# Substitutions in a minibinder against a folate pathway pyrophosphokinase

The target was 2-amino-4-hydroxy-6-hydroxymethyldihydropteridine pyrophosphokinase from Cytophagales, an enzyme of folate biosynthesis. The binding site spanned the start of a helix, an exposed strand and the loops beside them.

Target sequence: MHICYLSLGSNLGKKQANLELALQEIKKDVGEVLRISSIYETEAWGIVSQDHYFNIVAEVSTPYFPLDVITKLLAIESRLGRIRDKKWESRIIDIDIIFYENFLITTDNLTIPHPFLEKRNFVLEPLNELNPDFIHPRLRKSIFQLTAECTDASWIKKQ

Starting minibinder, 65 residues: MTKEEVLEVFEALMAKMKPTLLEEKAKEKGLTGEERKKAAEEIDARYDSYYKEVAATPKPVLIDN

In silico complex, binder last:
Amino acid sequence: MHICYLSLGSNLGKKQANLELALQEIKKDVGEVLRISSIYETEAWGIVSQDHYFNIVAEVSTPYFPLDVITKLLAIESRLGRIRDKKWESRIIDIDIIFYENFLITTDNLTIPHPFLEKRNFVLEPLNELNPDFIHPRLRKSIFQLTAECTDASWIKKQ
Amino acid sequence: MTKEEVLEVFEALMAKMKPTLLEEKAKEKGLTGEERKKAAEEIDARYDSYYKEVAATPKPVLIDN
């Protein structure tokens, strides 16, 4: 079994309910959800009228290789978008792999650790809540240190 | 790392992970006999496709620190 960290975000509809549905699908198809962060509300980038995001991080125990995990996560995103609103083909949930153990992976379809996680407070804040002592395998810094050094000025609020 | 070295790491990791994945799937679904054998063949085929993806990547990385 392998520990991975997933970032989940929703900015459409009933955002907390969307996160809860995504966590249930992860438990069904990917692995055991060991811990989840608090919900962090964050501003949406680019469009002034767009709703804020709700973001969480989940710690998951999985038997699946990272390329399996990403395939399953993409399928979950697709199912939740189709199930939630037949009028809309927009995605209501984003699920990204932050870390998979301490692996460094780059393929055409996957980059782990998630690129630029150290520049995004909506990833770092929930992750720091769960595992501040985790060492980023490329940057060689703890999550606590990366969070303290992060220059992302975007509005963020722990719910 | 060279691409050849990445592919060697990938193959070693696949060989380590496949038995555990098959065991977990077989336990969850109650697979025995021919069903278990088919599940193992499906896992092998899927991991072969992942091998091809890594081989097609110009500068792949796979390091299990």

All structures and effects on binding described here were computed rather than measured, and they may be mistaken.

In the starting model, the binder's first helix laid Phe10, Leu13 and Met17 against the target's Phe65, and Leu21 against the target's Pro63 and Tyr64. Its second helix directed Arg46, Tyr47 and Tyr50 toward the target's Asp68. Near the binder's C-terminus, a short strand paired with the target strand that carries Leu104 and Thr106. Each mutant was made from the best design so far and compared with it.

## 1. E24Y

With E24Y, in the binder's first helix, predicted affinity decreased sharply. Glu24 had only grazed the target's Pro63, yet the tyrosine mutant could not be placed on the target with confidence. A rigid aromatic ring may have been harder to accommodate than a flexible acid, although so light a contact did not explain the size of the loss.

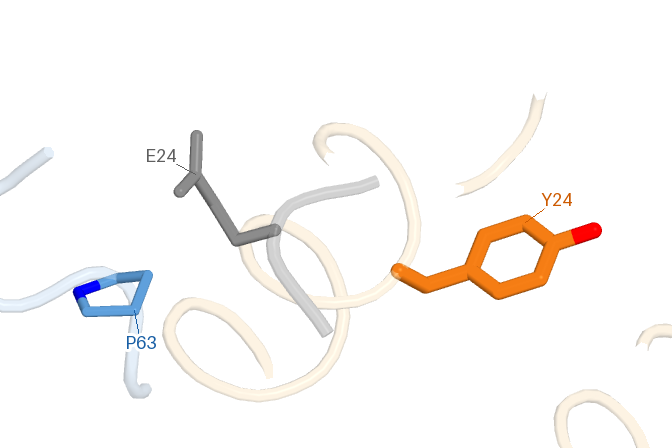
E24Y laid onto the earlier design's pose near target Pro63, with the old side chain in gray, the new one in orange and the target in blue. The close-ups each come from a single predicted structure, whose polar contacts are dashed; the text goes by what most predictions agree on, which may be fewer bonds.

## 2. R46P

The R46P mutant, altered in the second helix, was expected to be a much weaker binder. Arg46 had rested against the target's Asp68 and formed a salt bridge with it, and no reliable complex emerged with proline. Proline has no positive charge and lacks the backbone NH needed for helical hydrogen bonding, so both the ion pair and the helix may have suffered.

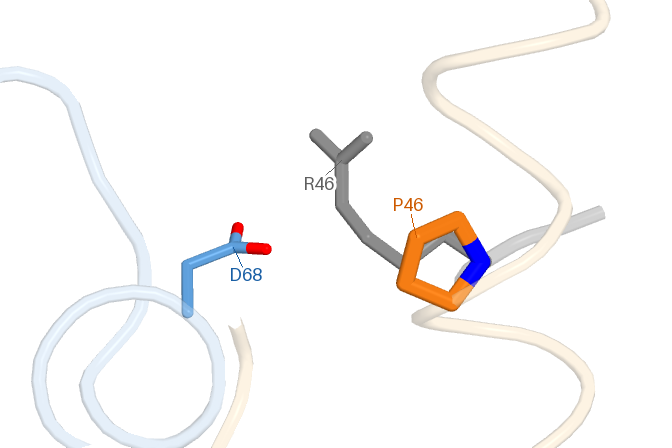
R46P superimposed on the earlier design's pose, with target Asp68.

## 3. R46H

Histidine at the same position, R46H, greatly decreased predicted affinity. The bound arrangement was again uncertain. Histidine is more compatible with a helix than proline, but it is shorter than arginine and mostly uncharged at neutral pH. Together, the two mutants suggested that the target's Asp68 called for a long, positively charged partner.

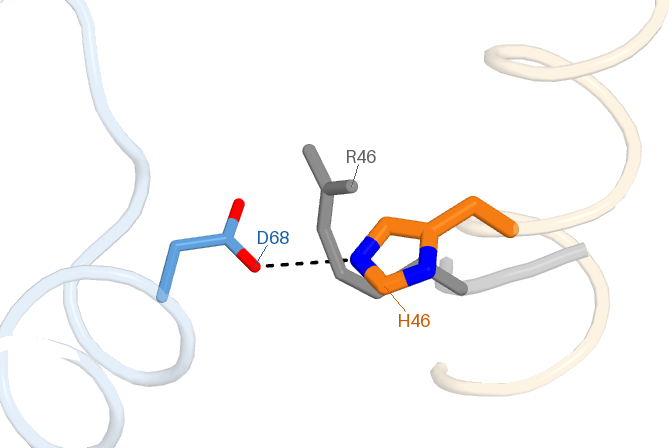
R46H beside target Asp68.

## 4. D64V

The substitution D64V, in the loop after the binder's strand, produced a large increase in predicted affinity. Both the old aspartate and the new valine lay against the target's Phe103. A carboxylate is costly to withdraw from water, so the nonpolar valine was probably the better partner for that ring. Elsewhere, the binder's Thr57 gained packing with target Asp108, while its Glu53 lost packing with target Thr107 and a hydrogen bond to the backbone of target Asn109. This mutant became the best design so far.

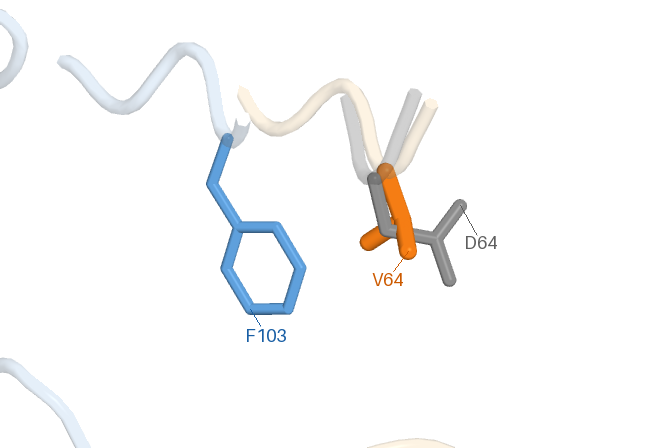
D64V next to target Phe103.

## 5. E24Y

Made in the design carrying Val64, E24Y was expected to give a far weaker binder. In this background, the binder's Glu24 had packed against the target's Met1 and Pro63, whereas the tyrosine mutant had no dependable placement. A similar result in two backgrounds suggested a local mismatch between the ring and its surroundings.

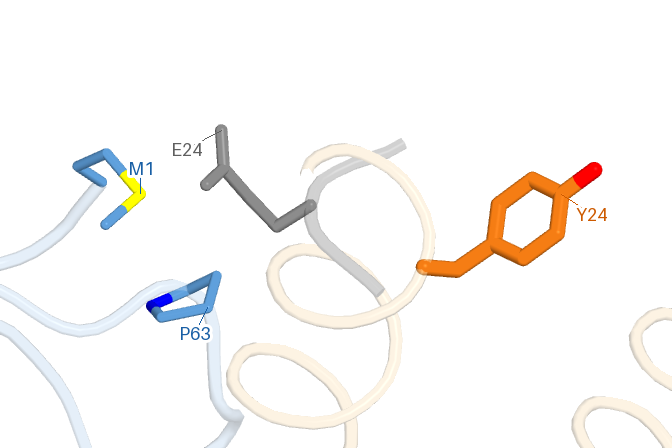
E24Y overlaid on the earlier design's pose, with target Met1 and Pro63.

## 6. V61T

Predicted affinity was essentially unchanged by V61T, in the binder's strand. Val61 had packed against the target's Leu104 and Thr106 and shared a backbone hydrogen bond with the latter. Threonine kept the bond but lost the packing. Both residues are β-branched and suit strands, so backbone pairing may have mattered more here than side-chain contact. Val61 was retained.

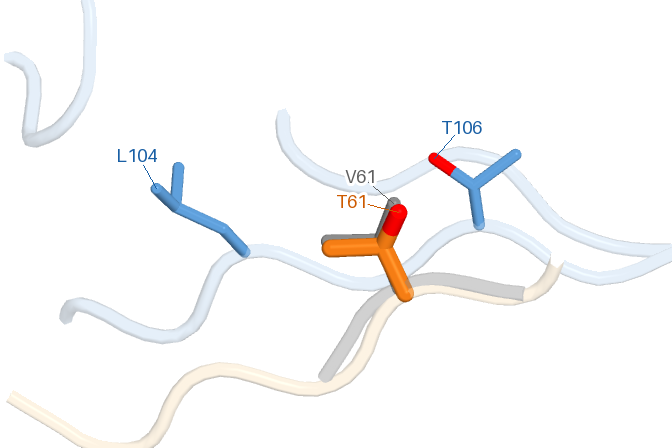
V61T with target Leu104 and Thr106.

## 7. T20L

T20L, in the first helix, caused a steep decrease in predicted affinity. The binder's Thr20 had made only marginal contact with the target's Met1 and Pro63, and the leucine mutant gave no trustworthy model of the complex. The larger side chain may have crowded this edge of the interface, but the contacts did not establish a cause.

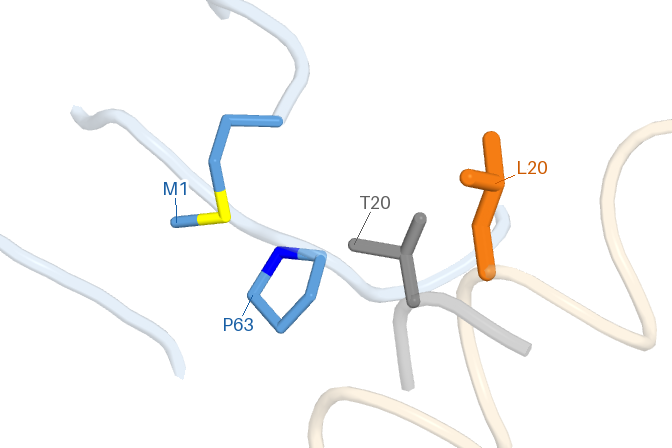
T20L near target Met1 and Pro63.

## 8. I63V

Shortening a side chain in the binder's strand with I63V left predicted affinity about the same. Like isoleucine, valine packed against the target's Leu104 and formed a backbone hydrogen bond with it. The extra carbon of isoleucine apparently contributed little. The best design so far kept Ile63.

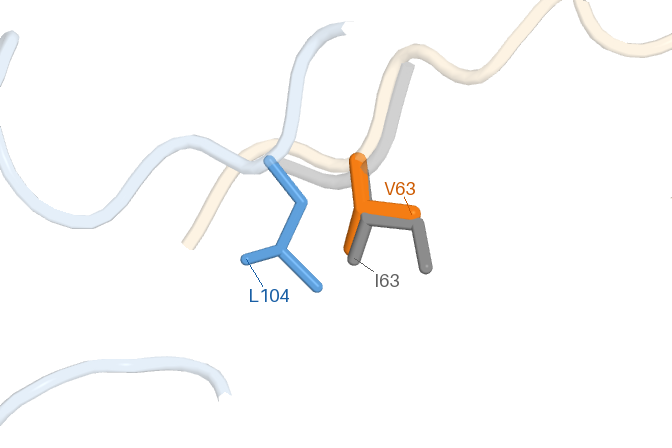
I63V alongside target Leu104.

## 9. Y47L

A much weaker binder was expected from Y47L, in the second helix. Tyr47 had packed against the target's Phe65 and Asp68 and formed a hydrogen bond to the aspartate. With leucine, the binder's position became uncertain. Leucine is hydrophobic but has neither a ring nor a hydroxyl, so it probably could not serve an aromatic and an acidic neighbor together.

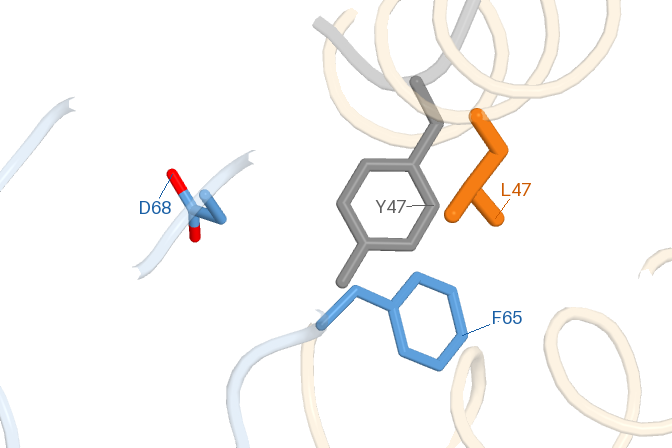
Y47L with target Phe65 and Asp68.

## 10. F10I

Predicted affinity decreased greatly with F10I, in the first helix. The binder's Phe10 had nestled against the target's Phe65 and Leu67, but no convincing complex was obtained with isoleucine. Because both side chains are nonpolar, the loss pointed to shape: the shorter, branched isoleucine probably could not fill the space of a flat ring.

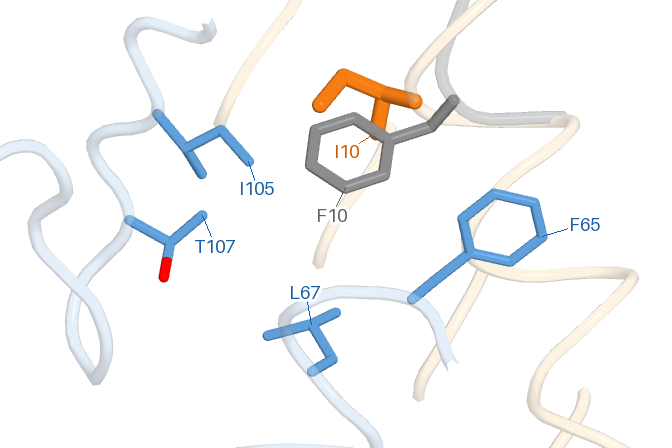
F10I among target Phe65, Leu67, Ile105 and Thr107.

## 11. N65D

The N65D mutant, changed at the binder's last residue, was expected to bind about as well as the best design so far. Asn65 had formed a hydrogen bond to the backbone of the target's Asn102, whereas aspartate only brushed that residue. Chain ends are often mobile and exposed to water, which may have made this bond worth little. The substitution was not carried forward.

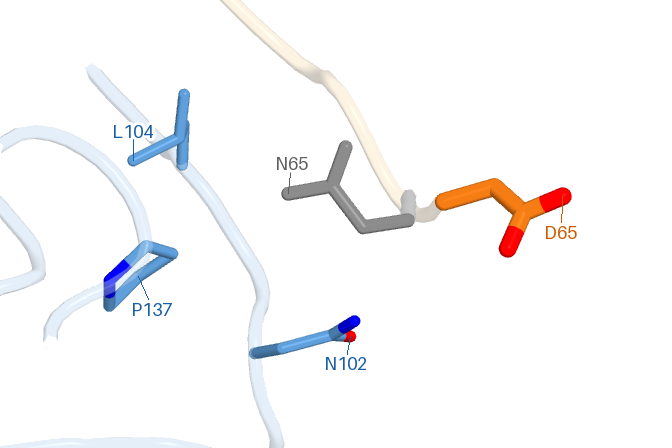
N65D with target Asn102, Leu104 and Pro137.

## 12. A56Y

A56Y, at the end of the second helix, brought a large decrease in predicted affinity. The binder's Ala56 had scarcely reached the target's Asp108, and the tyrosine mutant could not be positioned reliably. The contacts did not explain the loss, though a bulky ring might have disturbed the turn into the binder's strand.

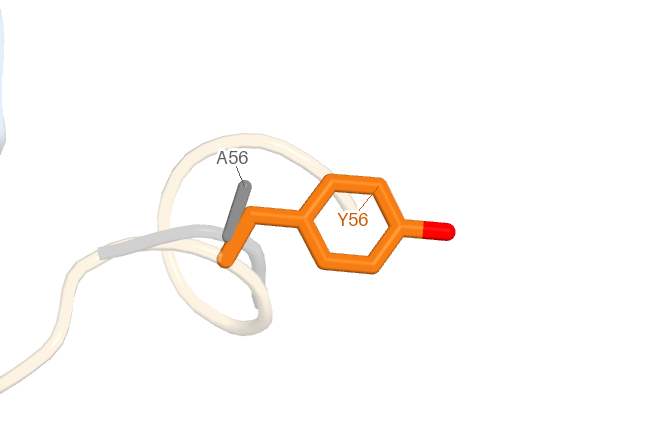
A56Y, with no target residue close enough to be drawn.

## 13. T57R

With T57R, in the loop before the strand, the design was expected to be a far weaker binder. Thr57 had fitted against the target's Thr107 and Asp108 and formed a hydrogen bond to the Asp108 backbone. Arginine yielded no well-defined complex, despite that nearby negative charge. A short polar side chain probably suited this close approach to the target backbone better than a long, charged one.

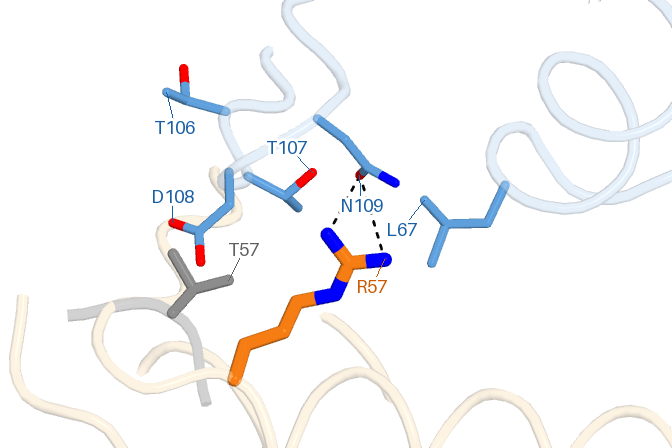
T57R with target Leu67, Thr106, Thr107, Asp108 and Asn109.

## 14. E28D

Predicted affinity increased with E28D, late in the first helix. The binder's Glu28 had lightly touched the target's Lys28, while the shorter aspartate made no persistent target contact. Farther away, the binder's Tyr50 gained packing with target Phe65 and a hydrogen bond to the backbone of target Asp68, and its Glu53 regained the bond to the backbone of target Asn109. The benefit may therefore have been indirect, arising from a small change in how the helices sat. E28D joined D64V in the best design so far.

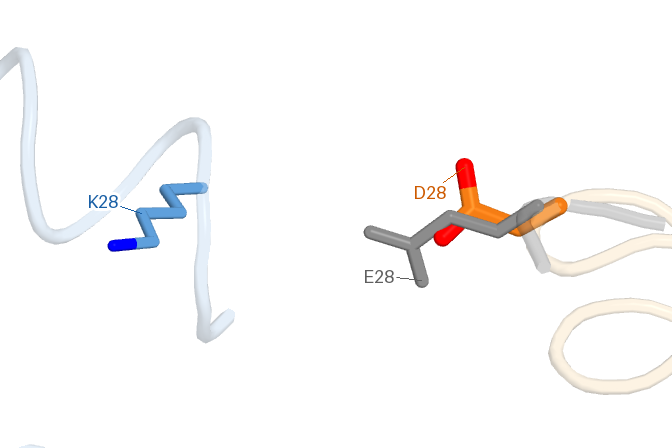
The binder's E28D near the target's Lys28.

## 15. K25L

The K25L mutant, also altered in the first helix, was expected to be a stronger binder. Lysine and leucine each made only glancing contact with the target's Tyr64, so the contacts did not account for the gain. Leucine favors helices and may have offered a more suitable nonpolar surface near the ring. K25L was carried forward with E28D and D64V.

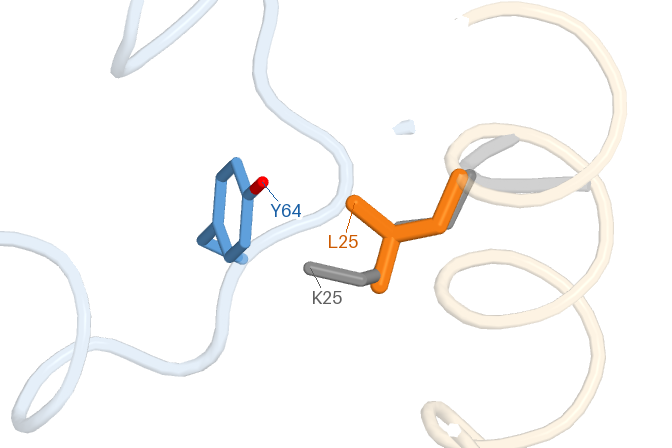
K25L beside target Tyr64.

## 16. M17L

M17L, in the middle of the first helix, sharply decreased predicted affinity. The binder's Met17 had reached both His2 and Phe65 of the target, whereas leucine kept only the Phe65 contact. The longer, unbranched methionine probably spanned a gap that leucine could not. Met17 was retained.

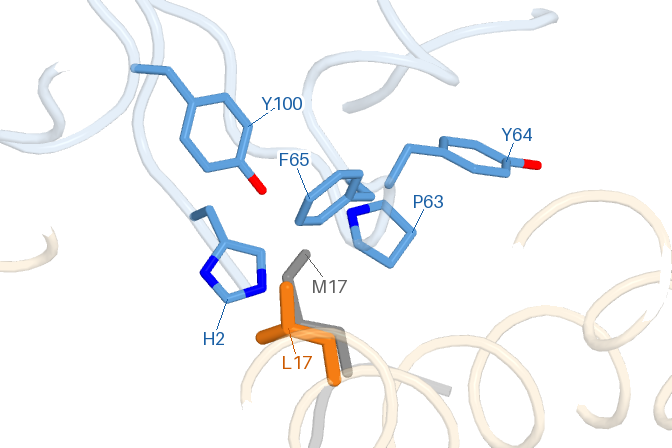
M17L among target His2, Pro63, Tyr64, Phe65 and Tyr100.

## The final design and the target's preferences

The best design overall was K25L+E28D+D64V. Its interface was modelled with confidence, and it was expected to be a much stronger binder than the starting design.

Final sequence: MTKEEVLEVFEALMAKMKPTLLEELAKDKGLTGEERKKAAEEIDARYDSYYKEVAATPKPVLIVN

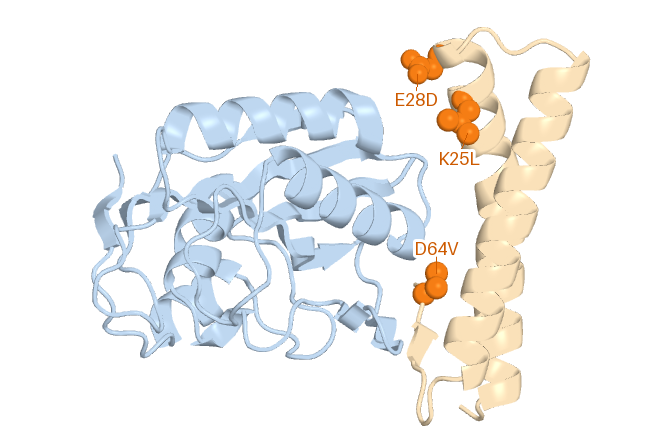
The whole final complex, with the target in pale blue, the binder in pale orange and the side chains changed by K25L+E28D+D64V as orange spheres.

The predictions favored a closely fitted nonpolar cluster around the target's Phe65, with aromatic side chains at binder positions 10 and 47 and a long, flexible methionine at 17. The binder's Leu13, Met14 and Tyr50 completed this cluster but were not varied. Beside it, the target's Asp68 was best served by arginine at binder position 46.

Along the target strand, the predictions favored preserved backbone pairing at binder positions 61 and 63, where similar β-branched residues were interchangeable. Flanking this pairing, they preferred a compact threonine at binder position 57 and a nonpolar valine at 64, against the target's Phe103. At the binder's periphery, leucine at 25 and aspartate at 28 helped for less certain reasons, and position 65 accepted either asparagine or aspartate.

The predictions argued against replacing the binder's Phe10, Met17 or Tyr47 with branched aliphatic residues, giving up the charge at 46 or leaving an acid at 64. They also disfavored the bulkier side chains tried at binder positions 20, 24, 56 and 57: on this target, even a position in light contact did not necessarily tolerate a larger residue.